Side-chain preferences of a minibinder against a Streptomyces WXG100 protein

The surface covered by the binder was largely helical, a strip of aliphatic side chains bordered by charged and polar ones, together with the end of the target chain. It belonged to a WXG100 family type VII secretion target from an unclassified Streptomyces. All structures and changes in binding described here were computed, and none was measured.

The target sequence was: MSGDPAKVENPRRQALVRLKSDIEHEMRDLTGLLKKASADVGEKRSWAGRNAKTWHSDIEGRRKVMLAQLGNLIPAVQAEINQAPERVSPAEAKMMRLDLQG

The 91-residue minibinder began as: MSRGFSGNEKDLIARHRVLKILFKAAALGDDPSLEFIDRILESMGLSLRQERRVRRAAERLKREVDDPVLIRIAERVIERIERAERRARRR

Predicted structure:
């Protein structure tokens, strides 16, 4: 057993787990907005014409770029989670919590 | 090609913050005002050090995307934060 019984959970790792969860929530929100915007533009296309199609393409393209950027962030955050020690000394934990607030 | 994250947790947080700002601002249209960008940043309650990381993340993001609206918003984020940095130096 190599663990130090005085060690506590790593606040930096906990923050990364929360970050990943936030990103996933935001990707779901963005996906829902994209689907809703596509449906609304599609319905209005019959009486709005070519301008509705152009508007739909611009909105969809921009949101897809945002989804891609959020999605690309997840593997990087997961890698940091996987590399972070699960436990650290109380002194390290105190420093990490202060550093994350600042 | 693989993304070249620095591995710093604060940089990942800052990059996520930039994406949140871009998402909120872009939802309003093609040319969100600097005043709106300022309100979003103020609502996040960031320290000057945190804002510096957001500025750097916005600079990197400009090089990774080719959507002109997202680039324009990133530029306004950078401008807003550079103003705050200059004000802090005058004190």
């Amino acid at each position: 057993m190599s663990g130090d019984p005085a060690k506590v959970e790593n606040p930096r790792r906990q923050a990364l787990v929360r970050l990943k969860s936030d990103i996933e929530h935001e990707m779901r929100d963005l996906t829902g907005l994209l689907k809703k915007a596509s449906a609304d533009v599609g319905e209005k296309r019959s009486w709005a014409g070519r301008n509705a199609k152009t508007w739909h393409s611009d909105i969809e393209g921009r949101r897809k770029v945002m989804l891609a950027q959020l999605g690309n962030l997840i593997p990087a955050v997961q890698a940091e989670i996987n590399q972070a020690p699960e436990r650290v000394s109380p002194a390290e934990a105190k420093m990490m919590r202060l550093d994350l607030q600042g | 090609m693989s993304r070249g994250f620095s591995g710093n947790e604060k940089d990942l947080i800052a990059r996520h913050r930039v994406l949140k700002i871009l998402f909120k601002a872009a939802a309003l249209g093609d040319d969100p005002s600097l005043e709106f960008i300022d309100r979003i940043l103020e609502s996040m309650g960031l320290s000057l050090r945190q804002e510096r990381r957001v500025r750097r993340a916005a600079e990197r993001l400009k090089r990774e995307v080719d959507d002109p609206v997202l680039i324009r918003i990133a530029e306004r984020v950078i401008e807003r934060i550079e103003r705050a940095e200059r004000r802090a130096r005058r004190r």

Each round was compared with the parent sequence, meaning the best design up to that point.

In round 1, L12M diminished predicted affinity relative to the parent sequence. Leu12, in the binder's first helix, rested against target Ala76 and Val77. Methionine kept both and also reached target Leu73 and Glu80, so wider contact did not help. Its flexible chain may have suited this patch less well than branched leucine.

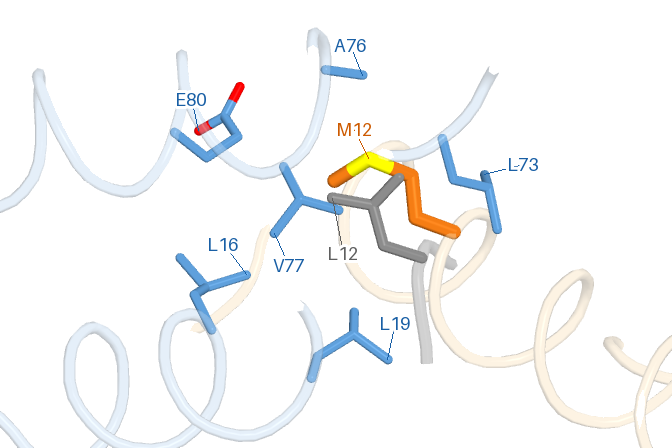
L12M near target Leu73, Ala76, Val77 and Glu80, with the old side chain gray, the new one orange and target residues blue. These views use one predicted model apiece and draw its polar contacts as dashes; the text follows the consensus of the predictions, so the two can differ.

Against the parent sequence, the Q50Y variant of round 2 was predicted to be the weaker binder. Gln50, in the binder's third helix, lay against the target's terminal Gly102, whereas tyrosine only grazed target Asp99. Binder Arg49 replaced Lys10 as the salt-bridge partner of that aspartate, and binder Arg15 lost its hydrogen bond to target Gln69, suggesting that the bulky ring disturbed the surrounding interface.

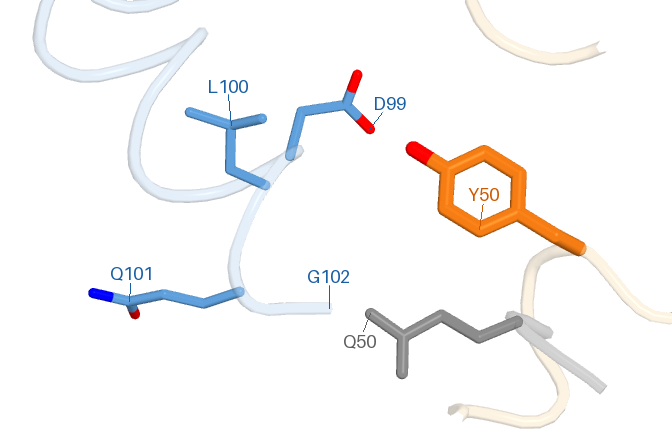
Q50Y beside target Asp99, Leu100, Gln101 and Gly102.

With I13T in round 3, the binder was expected to bind about as tightly, and the edit was not kept. Ile13, in the first helix, only brushed target Leu19 and Leu100. Threonine still brushed Leu19, so there was apparently little packing to lose.

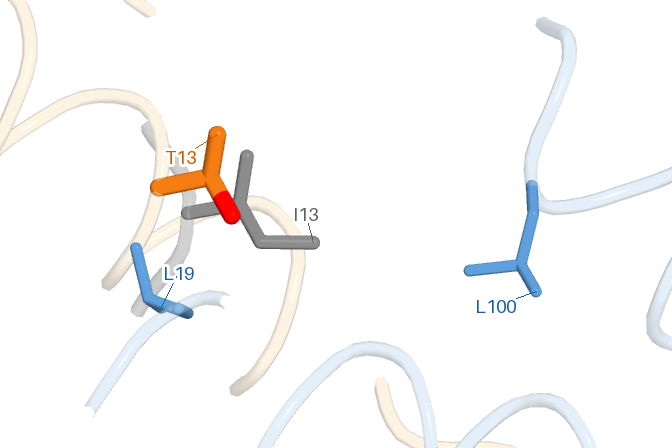
I13T with target Leu19 and Leu100.

In round 4, H16L+V69Q left predicted affinity far below that of the parent sequence. Binder His16, in the first helix, touched target Leu19 and Ile23 and hydrogen-bonded to Glu26; leucine kept only the hydrophobic partners. In the fourth helix, the new glutamine preserved valine's contact with target Arg62 and added a hydrogen bond. Losing Glu26 was a plausible cost, but neither edit was tested alone.

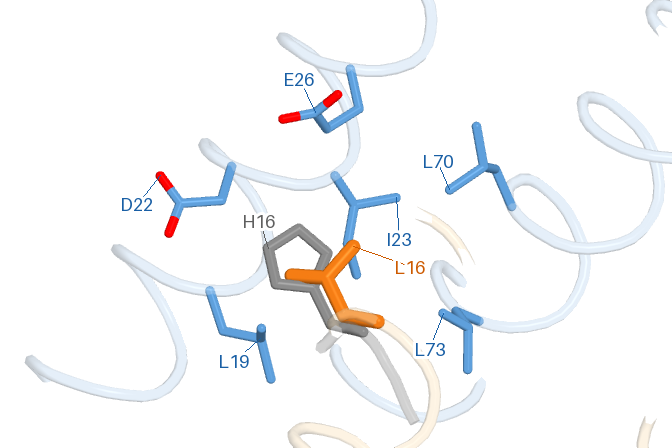
H16L among target Leu19, Asp22, Ile23 and Glu26.

Versus the parent sequence, the L12Q variant of round 5 was modelled as a much weaker binder. No reliable bound arrangement emerged, so its contacts could not be read. A polar amide was presumably a poor match for target Ala76 and Val77, which leucine had covered.

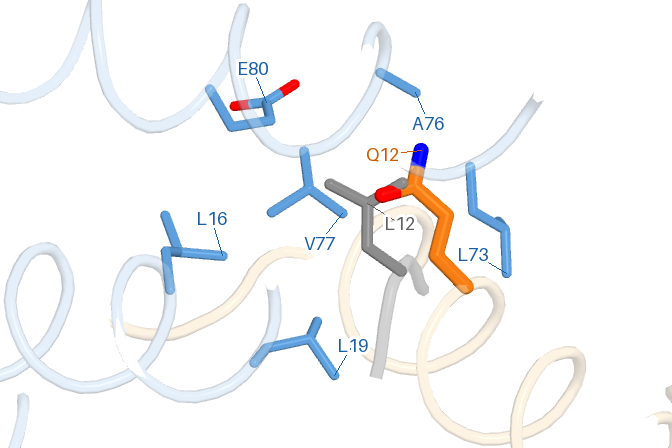
L12Q with target Leu73, Ala76 and Val77.

With F23R in round 6, the binder was expected to bind more tightly, and this variant became the parent sequence. Phe23, in the first helix, had met target Leu30 and Leu33, while arginine lay along Leu30 and Met66. Its long stem may have preserved hydrophobic contact while placing a positive charge near acidic target residues. Elsewhere, binder Lys10 gained a hydrogen bond to the backbone of target Asp99, and binder Arg15 lost its bond to target Gln69.

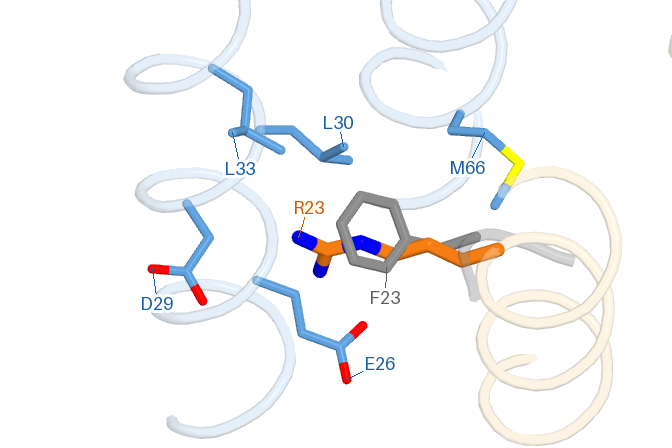
F23R near target Glu26, Leu30, Leu33 and Met66.

In round 7, Q50N+D67Y sharply diminished predicted affinity. Binder Gln50 had touched target Gly102 and hydrogen-bonded to the backbone of Gln101, while Asp67, in a binder loop, lay against target Arg62. The variant could not be placed with confidence. Shortening the amide or removing the negative charge beside Arg62 could each have contributed.

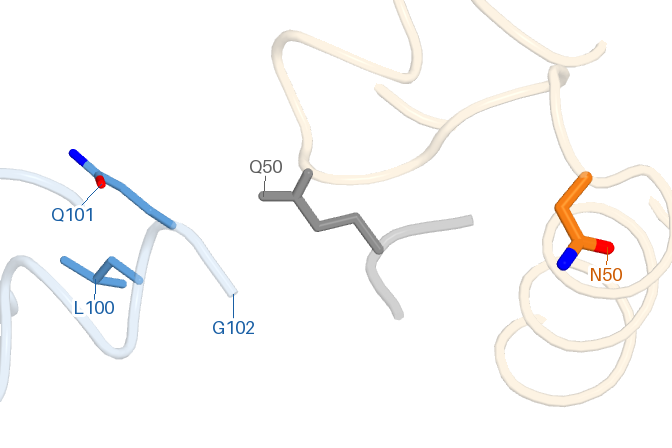
Q50N, with the variant laid onto the earlier design's pose, beside target Leu100, Gln101 and Gly102.

Compared with the parent sequence, the I13R variant of round 8 was predicted to be about equally good and was not adopted. Isoleucine's marginal contact with target Leu19 and Leu100 became equally marginal contact with Ala15 and Leu19. Binder Gln50 lost its hydrogen bond to target Gln101 at no evident cost.

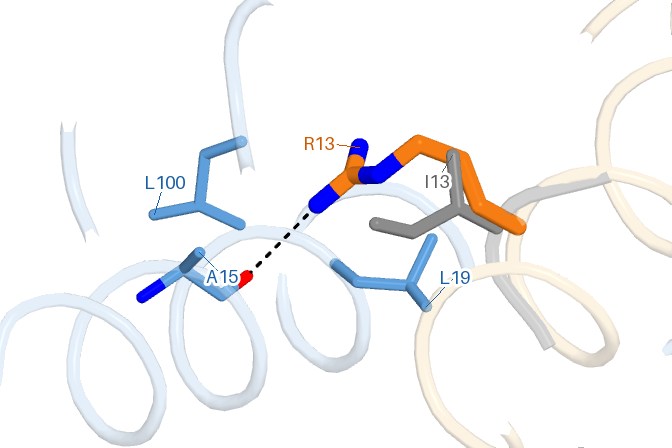
I13R near target Ala15, Leu19 and Leu100.

With R49H in round 9, binding was expected to be about as tight, and the parent sequence stood. Both side chains, projecting from the third helix, merely skimmed target Gly102, consistent with a peripheral position.

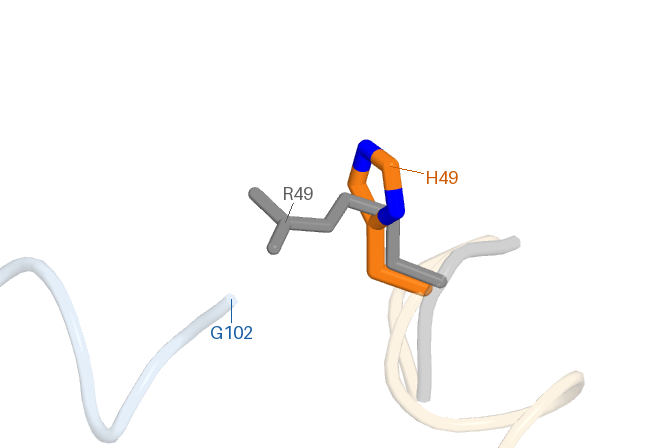
R49H beside target Gly102.

In round 10, R15F greatly reduced computed affinity. Both arginine and phenylalanine at this first-helix position leaned on target Leu73, and the only loss was between binder Gln50 and target Gly102. The contacts did not explain so large a drop.

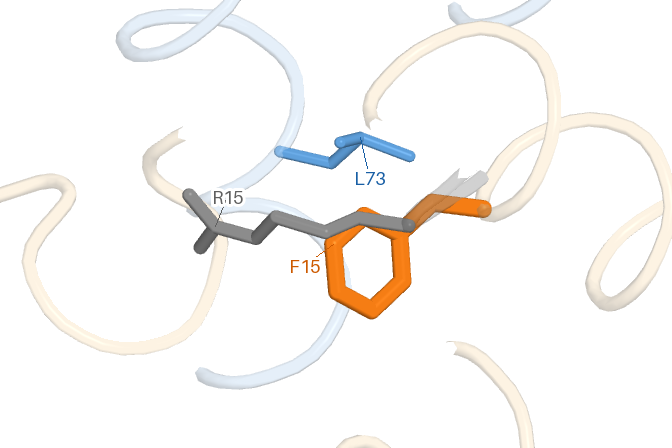
R15F beside target Leu73.

Against the parent sequence, the N8R variant of round 11 was predicted to be the weaker binder. Asn8, in the loop before the first helix, had hydrogen-bonded to target Glu80. Arginine formed a salt bridge there, but the binder shifted. Its Gly4 backbone bonded to target Arg12 and its Phe5 met target Leu16 and Leu100, while its Lys10 lost all contact with target Asp99. That loss may have outweighed the new charge pair.

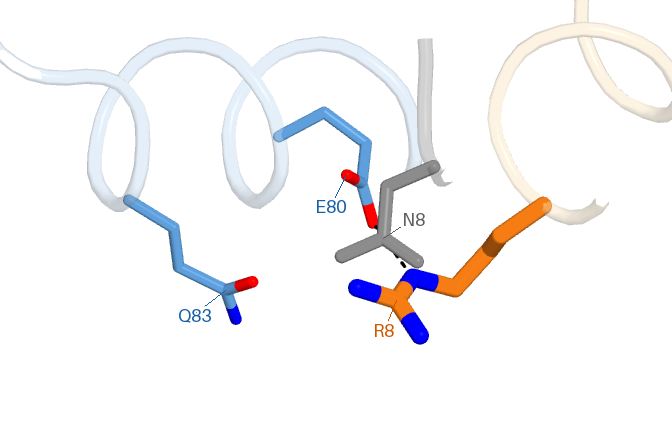
N8R with target Glu80 and Gln83.

With L12A in round 12, the binder was expected to bind far less tightly. Where leucine had covered target Ala76 and Val77, alanine scarcely reached Leu73 and Val77. Among other rearrangements, binder His16 lost its hold on target Glu26. Together with methionine and glutamine, this suggested that position 12 needed both the hydrophobic bulk and the shape of leucine.

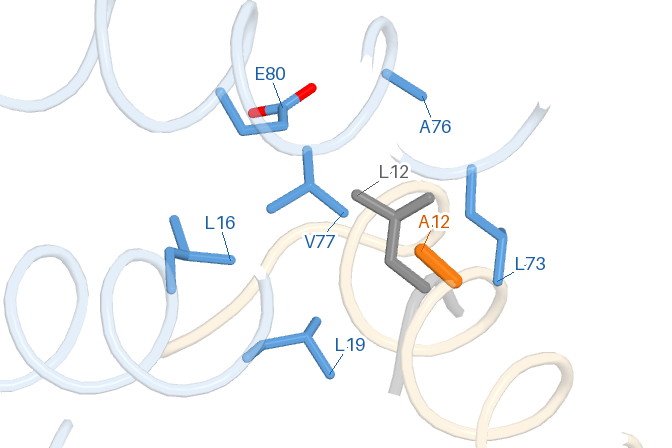
L12A near target Leu73, Ala76 and Val77.

In round 13, E9P+H16F improved predicted affinity, and both edits entered the parent sequence. At the start of the first helix, proline kept glutamate's packing against target Arg12 and Leu16, giving up the salt bridge to Arg12 but removing a negative charge close to target Glu80. Phe16 lost histidine's hydrogen bond yet still touched target Leu19, Ile23 and Glu26, and extended to Asp22 and Leu70. Binder Ile13 and Lys20 settled against target Leu19 and Glu26, respectively; binder Arg15 regained its bond to target Gln69, and binder Asn8 lost its bond to Glu80. Fuller packing and reduced repulsion were both plausible causes, though their shares could not be separated.

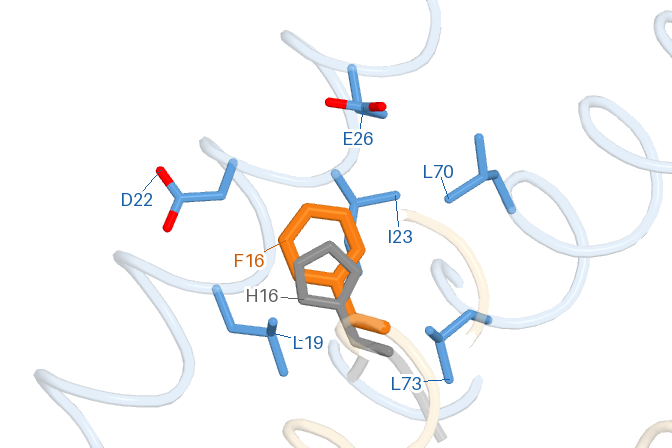
H16F among target Leu19, Asp22, Ile23, Glu26 and Leu70.

Versus this parent sequence, the N8G variant of round 14 was modelled as a similarly good binder and was not carried forward. Binder Asn8 no longer made lasting contact with the target, and neither did glycine. Binder Leu12 gained contact with target Glu80 without apparent benefit.

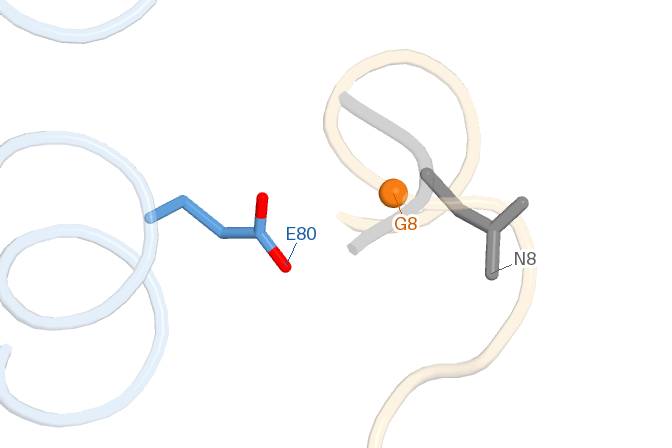
N8G near target Glu80.

With I13R+L22Q in round 15, the binder was expected to bind much less tightly. Arginine kept isoleucine's contact with target Leu19, and position 22, also in the first helix, only grazed target Met66 before and after. The binder nevertheless shifted, losing the hydrogen bonds from its Arg15 and Gln50 to target Gln69 and Gln101. The earlier neutrality of I13R cast suspicion on L22Q, but that test had used a different parent sequence, in which Ile13 was less engaged.

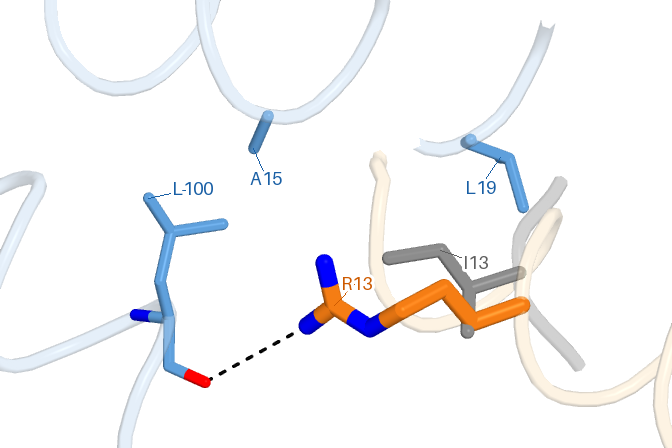
I13R with target Ala15, Leu19 and Leu100.

In round 16, the reversion R23F diminished predicted affinity, so arginine stayed. Binder Arg23 by then lay against target Leu30, Leu33 and Met66 and formed a salt bridge with Glu26. Phenylalanine kept only the leucines, and binder Val65 lost contact with target Gln69. As in round 6, this site appeared to favor a side chain combining an aliphatic stem with a positive tip.

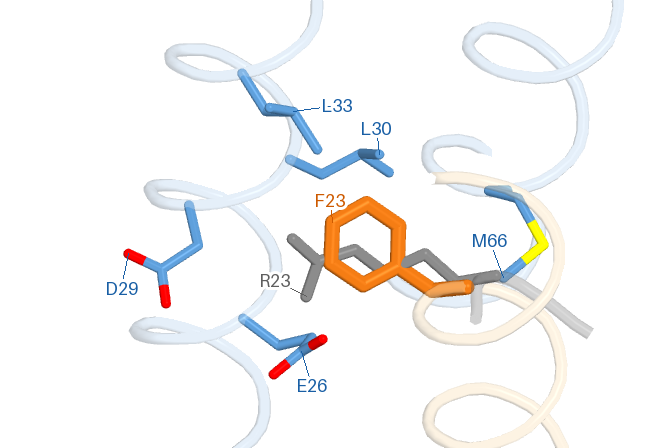
R23F near target Glu26, Leu30, Leu33 and Met66.

The best design overall carried E9P+H16F+F23R, had a confidently modelled interface and was predicted to bind far better than the starting design. Its sequence was: MSRGFSGNPKDLIARFRVLKILRKAAALGDDPSLEFIDRILESMGLSLRQERRVRRAAERLKREVDDPVLIRIAERVIERIERAERRARRR

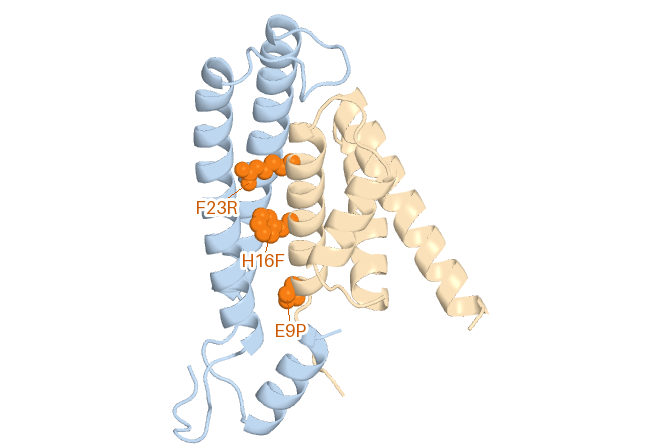
The final complex, with the target pale blue, the binder pale orange and the side chains changed by E9P+H16F+F23R as orange spheres.

The predictions favored a binder whose first helix laid hydrophobic side chains along the target's aliphatic strip: Leu12 on target Ala76 and Val77, Phe16 among target Leu19, Ile23 and Leu70, and the unedited Leu19 on target Gln69 and Leu70. Phe16 was supported only in combination with Pro9. Arginine was preferred to phenylalanine at binder position 15, beside target Gln69 and Leu73, and at position 23, where target Glu26 bordered a hydrophobic patch. Around this core, the favored design paired its Lys10 with target Asp99, its Gln50 with the backbone of target Gln101, and its Asp30 and Asp67 with target Arg62.

Binder positions 8, 13 and 49 tolerated some single edits without gain. The predictions argued against methionine, glutamine or alanine at position 12, tyrosine at 50 and arginine at 8, and against the pairs H16L+V69Q, Q50N+D67Y and I13R+L22Q. An added contact or salt bridge was not enough by itself, and had to be weighed against what the rest of the interface gave up.